Target, a MoaD/ThiS family protein from an Elusimicrobiota bacterium (possibly one domain of it): MNYTIECEVFGALQKKIKKNKFTLKIKEGTTYEQLLTKSLKFSPEHSRHLTIISNSKSVGDFSEKIPNKANIKVLMAIGGG

Starting nanobody (VHH): QVQLQESGGGSVQAGGSLKLSCAASGRSLSDAGMGWFRQAPGQDREFVATISSGGAPYYADSVKGRFTISRDNAKNTGYLQMNSLKPEDTAVYYCAAIVPDRRRPFKQLIYWGQGTQVTVSS

Folding the sequences together gives this model.
Amino acid sequence: MNYTIECEVFGALQKKIKKNKFTLKIKEGTTYEQLLTKSLKFSPEHSRHLTIISNSKSVGDFSEKIPNKANIKVLMAIGGG
Amino acid sequence: QVQLQESGGGSVQAGGSLKLSCAASGRSLSDAGMGWFRQAPGQDREFVATISSGGAPYYADSVKGRFTISRDNAKNTGYLQMNSLKPEDTAVYYCAAIVPDRRRPFKQLIYWGQGTQVTVSS
């Protein structure tokens, strides 16, 4: 089953991704970790410096599954580190 | 461990201003993100604003231009200046500290304060 989600990326992340807001199709059961590493191509080291706000809630455990039609904001929570 | 204490909440008339503070203890937050979230009765806790350790702020669309997040790392304290308050801003406001887990790159430790009530009457 394919889910559709909306992603928005902020700050220095915008230089890596041409659009700051875009829609993705993902499989049911996709985790936030997989979104970061497989879809957005962030390394594990870079990922630990990101904050995810999904449907206005913070995500502390990126192994959680993304719900269908999620609105996801990807932020740099820790600057220039 | 990190402990967070919010202050500065209260009641104001629509159009008024309040400044919230979040004092952290237990460790320095100079390498951590800080944020503000709010929860109105019968609703889920929602994102308001975050500020990176380097001072880059991000805001929910509903508060852009009215709220300003800041931090003073020397005082281990975060702030939320709330201007042009509306009845819709009525909520319990929670401070958050977002600390990466050095061993688990896909897990973050999120610490929450106890909350401070903000009430905006029309």

Residues are numbered sequentially along each chain, not by an antibody scheme. All structures and effects on binding described here came from computation, and none from experiment.

The site spanned the target's short helices, neighboring strands and C-terminal tail. The binder's CDR3 lay across target Pro44, Arg48 and the Gly60–Phe62 loop, while CDR2 met target Phe10, Leu75 and the tail around Ala77–Gly79. Framework Phe37 and Phe47 rested on target Ile53, and framework Asp44 formed a salt bridge with target Lys57. Each variant was made from and compared with the best design so far, called the reference.

## Variant 1: position 102

The CDR3 mutation p.Arg102Tyr was predicted to leave binding about the same. Arg102 had only grazed target Arg48, whereas tyrosine packed against it. An aromatic ring is a reasonable partner for arginine, but this contact brought no clear benefit, and the starting design remained the reference.

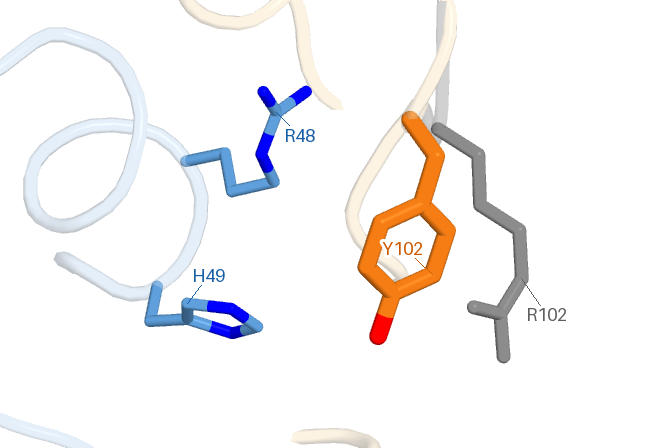
The p.Arg102Tyr mutation beside target Arg48 and His49, with the old side chain in gray, the new one in orange and target residues in blue. Throughout, dashed lines are the polar contacts of just the one model drawn; the description keeps to bonds found in a majority of the models.

## Variant 2: position 98

With p.Ile98Ser in CDR3, binding was predicted to diminish sharply. Ile98 had made only marginal contact with target Thr51, and the serine variant could not be placed on the target with confidence. So light a contact does not explain the loss, though the hydrophobic side chain may have supported the loop's shape. Ile98 stayed.

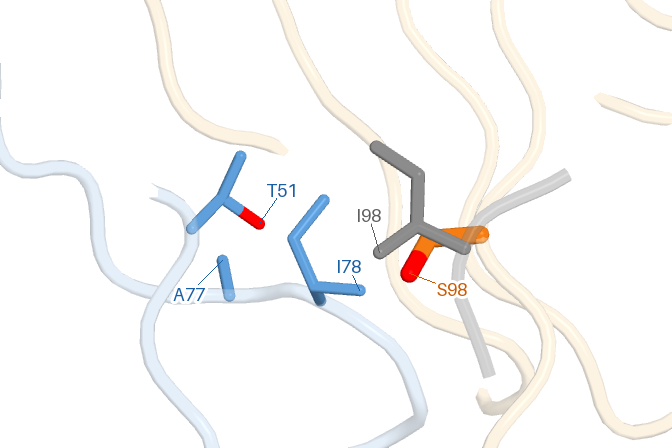
The p.Ile98Ser mutation with target Thr51, Ala77 and Ile78.

## Variant 3: positions 58 and 107

Together, p.Tyr58Val in CDR2 and p.Lys107Ser in CDR3 were predicted to boost binding. Valine kept tyrosine's packing on target Phe10 and Leu75, while serine gave up lysine's salt bridge to target Asp61 and merely brushed that loop.

Binder Gly33 and Gly54 gained backbone hydrogen bonds to target Ala77 and Gly79, respectively, and binder Phe47 reached target Lys73. These gains may have outweighed the loss of the salt bridge, of binder Pro105's backbone bond to target Arg48, and of binder Ile110's packing on target Gly60. This comparison could not divide the credit, and both mutations entered the reference.

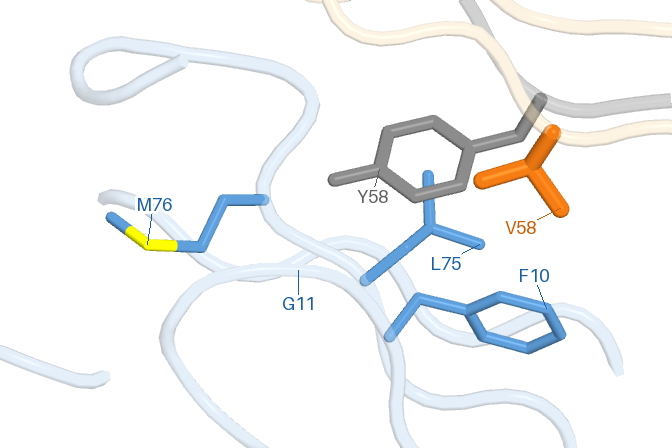
The p.Tyr58Val mutation with target Phe10, Gly11, Leu75 and Met76.

## Variant 4: position 58

The reversion p.Val58Tyr was predicted to diminish binding. Tyrosine still packed on target Phe10 and Leu75 and also reached Lys73, but binder Phe47 lost its own contact with that lysine. Binder Gly54 and Ala56 lost contact with target Gly79 and Gly81. The smaller valine probably let CDR2 settle closer to the tail, and it was retained.

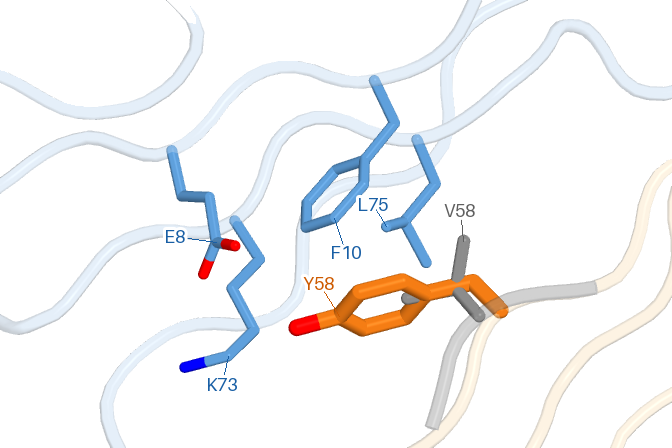
The p.Val58Tyr mutation with target Glu8, Phe10, Lys73 and Leu75.

## Variant 5: positions 52 and 110

Combining p.Ser52Leu in CDR2 with p.Ile110Leu in CDR3 was predicted to diminish binding. Leu52 added target Leu75 to serine's contact with Ala77, and Leu110 packed on target Ser58, which isoleucine had hardly reached. However, binder Gly33, Ser53 and Gly54 lost backbone hydrogen bonds to the tail. Bulk at position 52 may have pushed the backbones apart, although neither mutation was tested alone. Neither was kept.

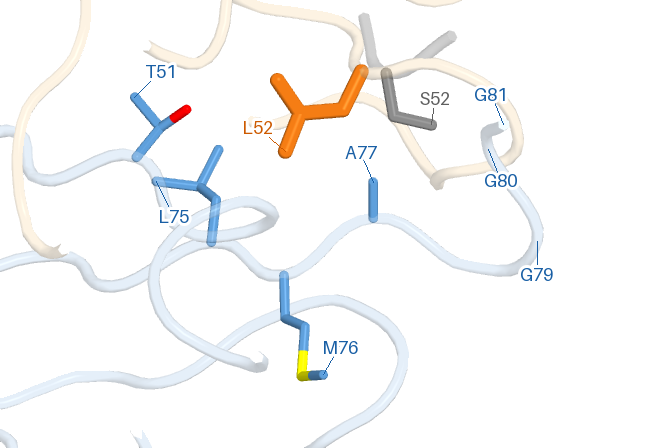
The p.Ser52Leu mutation with target Thr51, Leu75–Ala77 and Gly79–Gly81.

## Variant 6: positions 51 and 52

The CDR2 pair p.Ile51Leu and p.Ser52Asp was predicted to diminish binding. Position 51 lost its faint contact with target Ala77, and Asp52 only skimmed target Leu75 and Met76 instead of packing on Ala77. Hydrogen bonds from binder Gly33 and Ser53 to the tail disappeared. A carboxylate may be poorly suited to these nonpolar neighbors, but Leu51 could also have contributed. The reference was unchanged.

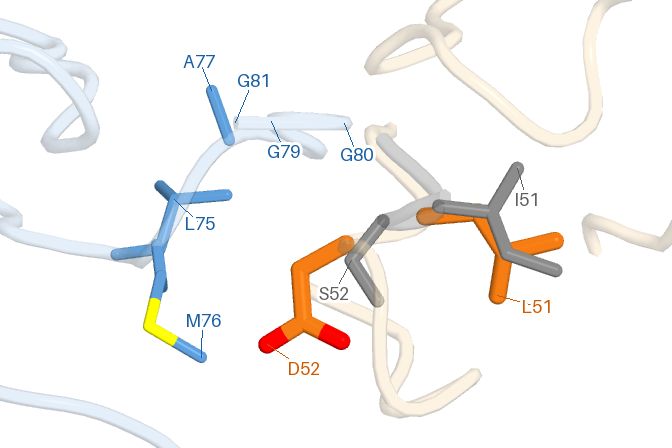
The p.Ser52Asp and p.Ile51Leu mutations with target Leu75–Ala77 and Gly79–Gly81.

## Variant 7: positions 58 and 107

Binding was predicted to diminish when p.Val58Ile accompanied p.Ser107His. Isoleucine held on to target Phe10 but lost Leu75. Histidine packed on and hydrogen-bonded to target Asp61, where serine had been peripheral, and CDR3 gained packing on target Ile78 and Ser58. The lost Leu75 contact may have mattered more than these gains, but the effects could not be separated. Both mutations were dropped.

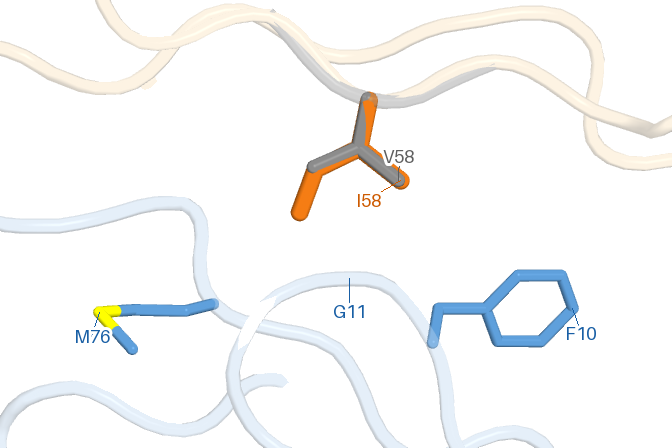
The p.Val58Ile mutation with target Phe10, Gly11 and Met76, the old binder laid onto the new pose.

## Variant 8: positions 54 and 58

A variant carrying p.Gly54Arg and p.Val58Tyr in CDR2 was predicted to diminish binding. Arg54 packed on target Gly79 in place of glycine's backbone hydrogen bond. Tyr58 kept valine's partners, target Phe10 and Leu75, while binder Ala56 lost target Gly81. Tyrosine alone had already been unfavorable, so arginine's own effect remained uncertain. Neither was carried forward.

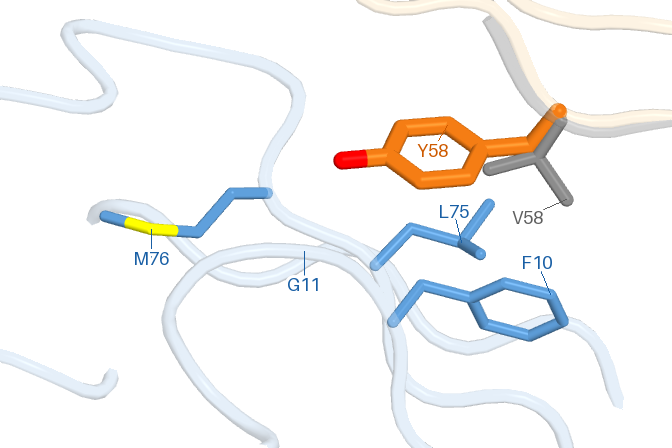
The p.Val58Tyr mutation with target Phe10, Gly11, Leu75 and Met76.

## Variant 9: position 105

In CDR3, p.Pro105Tyr was predicted to boost binding. Proline had scarcely met target Arg48 in the reference, whereas tyrosine packed on target Pro44, Glu45 and Arg48 and hydrogen-bonded to Glu45. A broad ring with a polar tip plausibly suited this partly charged helix. Binder Phe106 also gained packing on target Leu36 and a hydrogen bond to Ser47, and binder Ser107 bonded to the backbone of target Gly60. This variant became the reference.

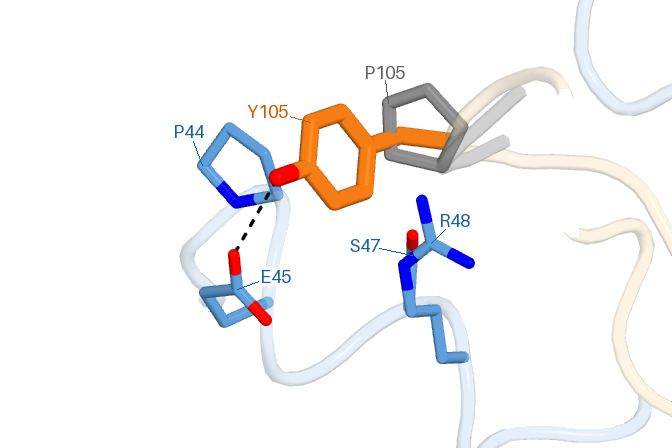
The p.Pro105Tyr mutation with target Pro44, Glu45, Ser47 and Arg48.

## Variant 10: position 55

The CDR2 mutation p.Gly55Lys was predicted to diminish binding greatly. Glycine had no stable target contact, and lysine packed on target Ile78, but binder Gly33 and Ser53 lost their hydrogen bonds to the tail. Glycine tolerates backbone angles that other residues disfavor, so it may have allowed the turn that aligned those bonds. Gly55 stayed.

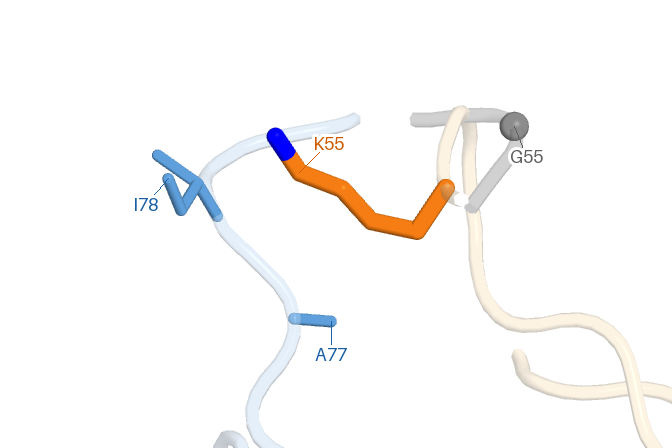
The p.Gly55Lys mutation with target Ala77 and Ile78.

## Variant 11: positions 31 and 110

Little change in binding was predicted for p.Asp31Asn in CDR1 with p.Ile110Thr in CDR3. Before and after, position 31 only grazed target Ile78 and position 110 only grazed target Ser58. Both apparently lay too near the edge to matter much, and the reference stood.

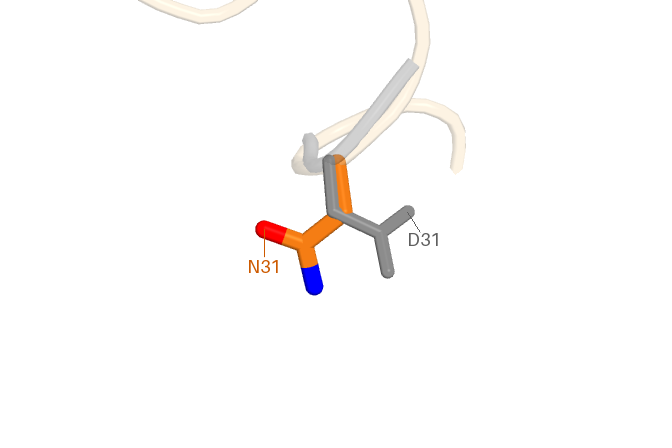
The p.Asp31Asn mutation, with no target residue close enough to be drawn.

## Variant 12: position 108

A large drop in binding was predicted for p.Gln108His in CDR3. Histidine preserved glutamine's hydrogen bonds to the backbones of target Leu50 and Gly60 and added packing on Phe62, but lost the hydrogen bond to Thr51. Binder Phe106 also lost its contacts with target Leu36 and Ser47, and binder Ile98 left target Ala77. The rigid ring probably could not reproduce the fit of the flexible amide. Gln108 was retained.

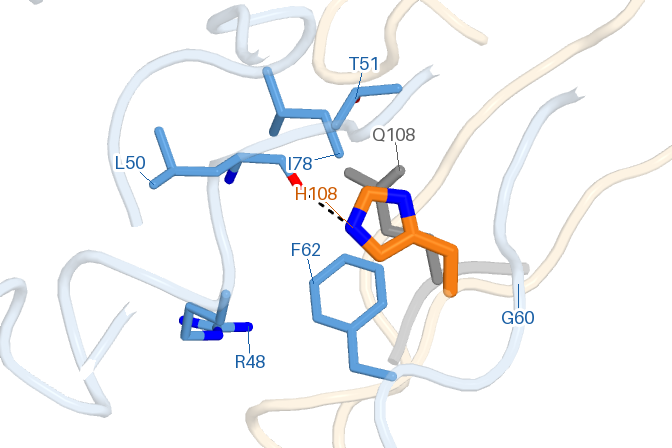
The p.Gln108His mutation with target Arg48, Leu50, Thr51, Gly60, Phe62 and Ile78.

## Variant 13: position 100

Introducing p.Pro100Leu into CDR3 was predicted to boost binding. Proline had packed only on target Ile78, while leucine also reached Arg48 and His49, apparently bridging the helix and the tail. Binder Asp31 gained a backbone hydrogen bond to target Gly79, and binder Ile98 shifted from target Ala77 to Thr51 and Ile78. Although binder Phe37 and Tyr105 lost packing on target Ile53 and Glu45, respectively, this variant became the reference.

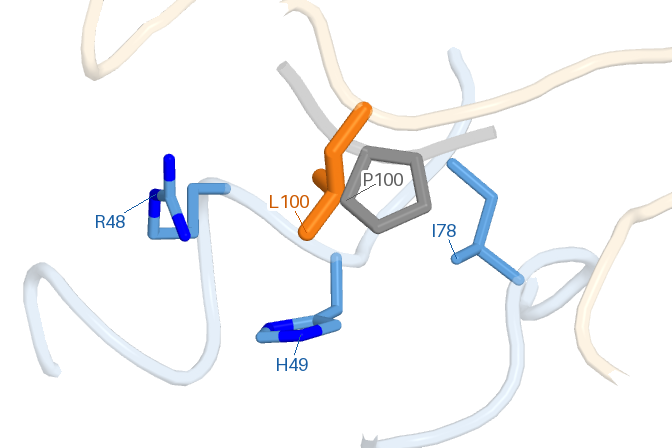
The p.Pro100Leu mutation with target Arg48, His49 and Ile78.

## Variant 14: position 31

On its own, p.Asp31Asn was predicted to leave binding essentially unchanged. Both residues hydrogen-bonded to target Gly79 through the backbone, which probably explains why removing the charge mattered little. Asp31 remained.

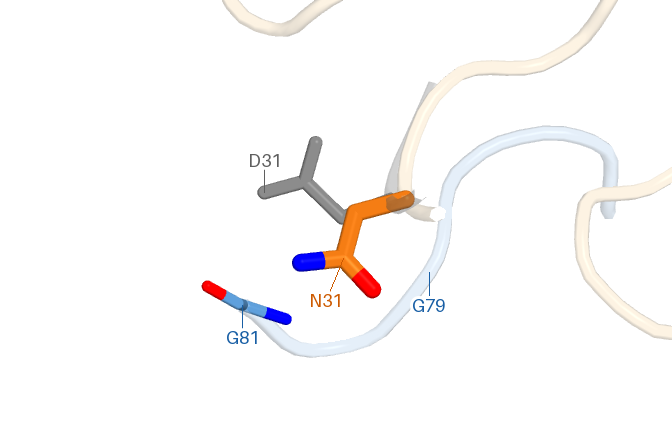
The p.Asp31Asn mutation with target Gly79 and Gly81.

## Variant 15: position 108

The mutation p.Gln108Arg was predicted to diminish binding severely. Arginine kept glutamine's bonds to the target backbone and added one to Ser47 but, like histidine, lost the hydrogen bond to Thr51. Binder Asp31, Ile98 and Leu100 lost contact with target Gly79, Thr51 and His49, respectively. A longer, positively charged side chain beside target Arg48 may have unsettled this closely fitted region. It was not kept.

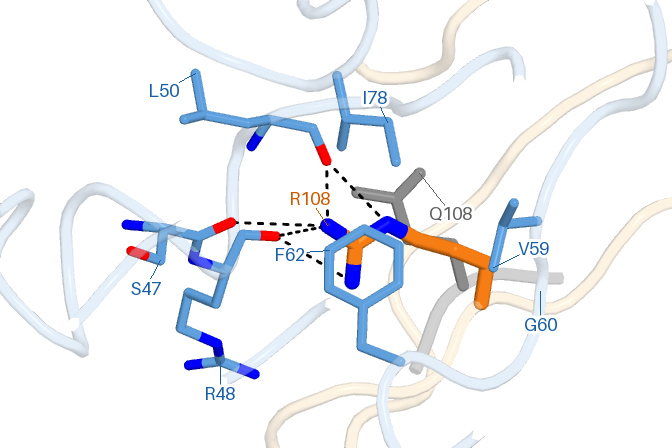
The p.Gln108Arg mutation with target Ser47, Arg48, Leu50, Val59, Gly60, Phe62 and Ile78.

## Variant 16: position 28

For p.Ser28Thr in CDR1, binding was predicted to stay about level. Neither residue made lasting contact with the target. Elsewhere, binder Asp61 gained a salt bridge to target Lys73 and binder Ile98 lost packing on target Thr51, with no clear net effect. The reference was unchanged.

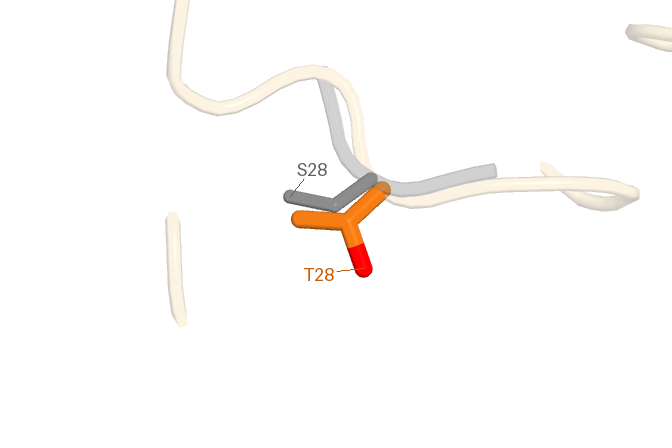
The p.Ser28Thr mutation, with no target residue close enough to be drawn.

## The final design and the target's preferences

The best design was variant 13, carrying p.Tyr58Val, p.Pro100Leu, p.Pro105Tyr and p.Lys107Ser. It was predicted to bind far better than the starting nanobody, with moderate confidence in the modelled interface.

Final sequence: QVQLQESGGGSVQAGGSLKLSCAASGRSLSDAGMGWFRQAPGQDREFVATISSGGAPVYADSVKGRFTISRDNAKNTGYLQMNSLKPEDTAVYYCAAIVLDRRRYFSQLIYWGQGTQVTVSS

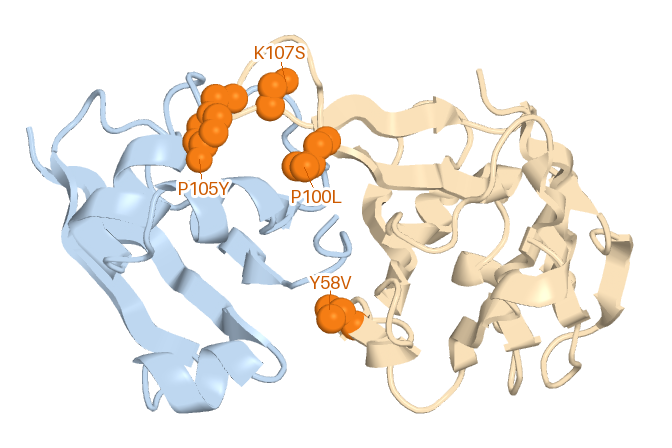
The whole final complex, with the target in pale blue, the binder in pale orange and side chains that differ from the start as orange spheres.

In CDR3, the predictions favored hydrophobic Ile98 and Leu100 against target Ile78, and an aromatic hydrogen-bonding residue, Tyr105, on the Pro44–Arg48 helix. They favored the neutral amide of Gln108, which linked target Thr51 with the backbones of Arg48, Leu50 and Gly60. Binder Phe106 packed among target Glu33, Thr37, Pro44, Arg48 and Phe62, while framework Phe47 and Asp44 engaged the Ile53–Lys57 stretch, but none of these was varied.

In CDR2, the predictions favored compact, nonpolar Val58 on target Phe10 and Leu75. Small residues at 52 and 55 appeared to preserve the hydrogen bonds from binder Gly33 and Ser53 to the target's tail, although position 52 was never changed alone. Binder positions 28, 31 and 102 tolerated the substitutions tried.

The predictions argued against serine at 98, lysine at 55, tyrosine at 58, and histidine or arginine at 108. More broadly, they disfavored added side-chain packing that came at the cost of hydrogen bonds to target Ala77, Gly79 or Thr51.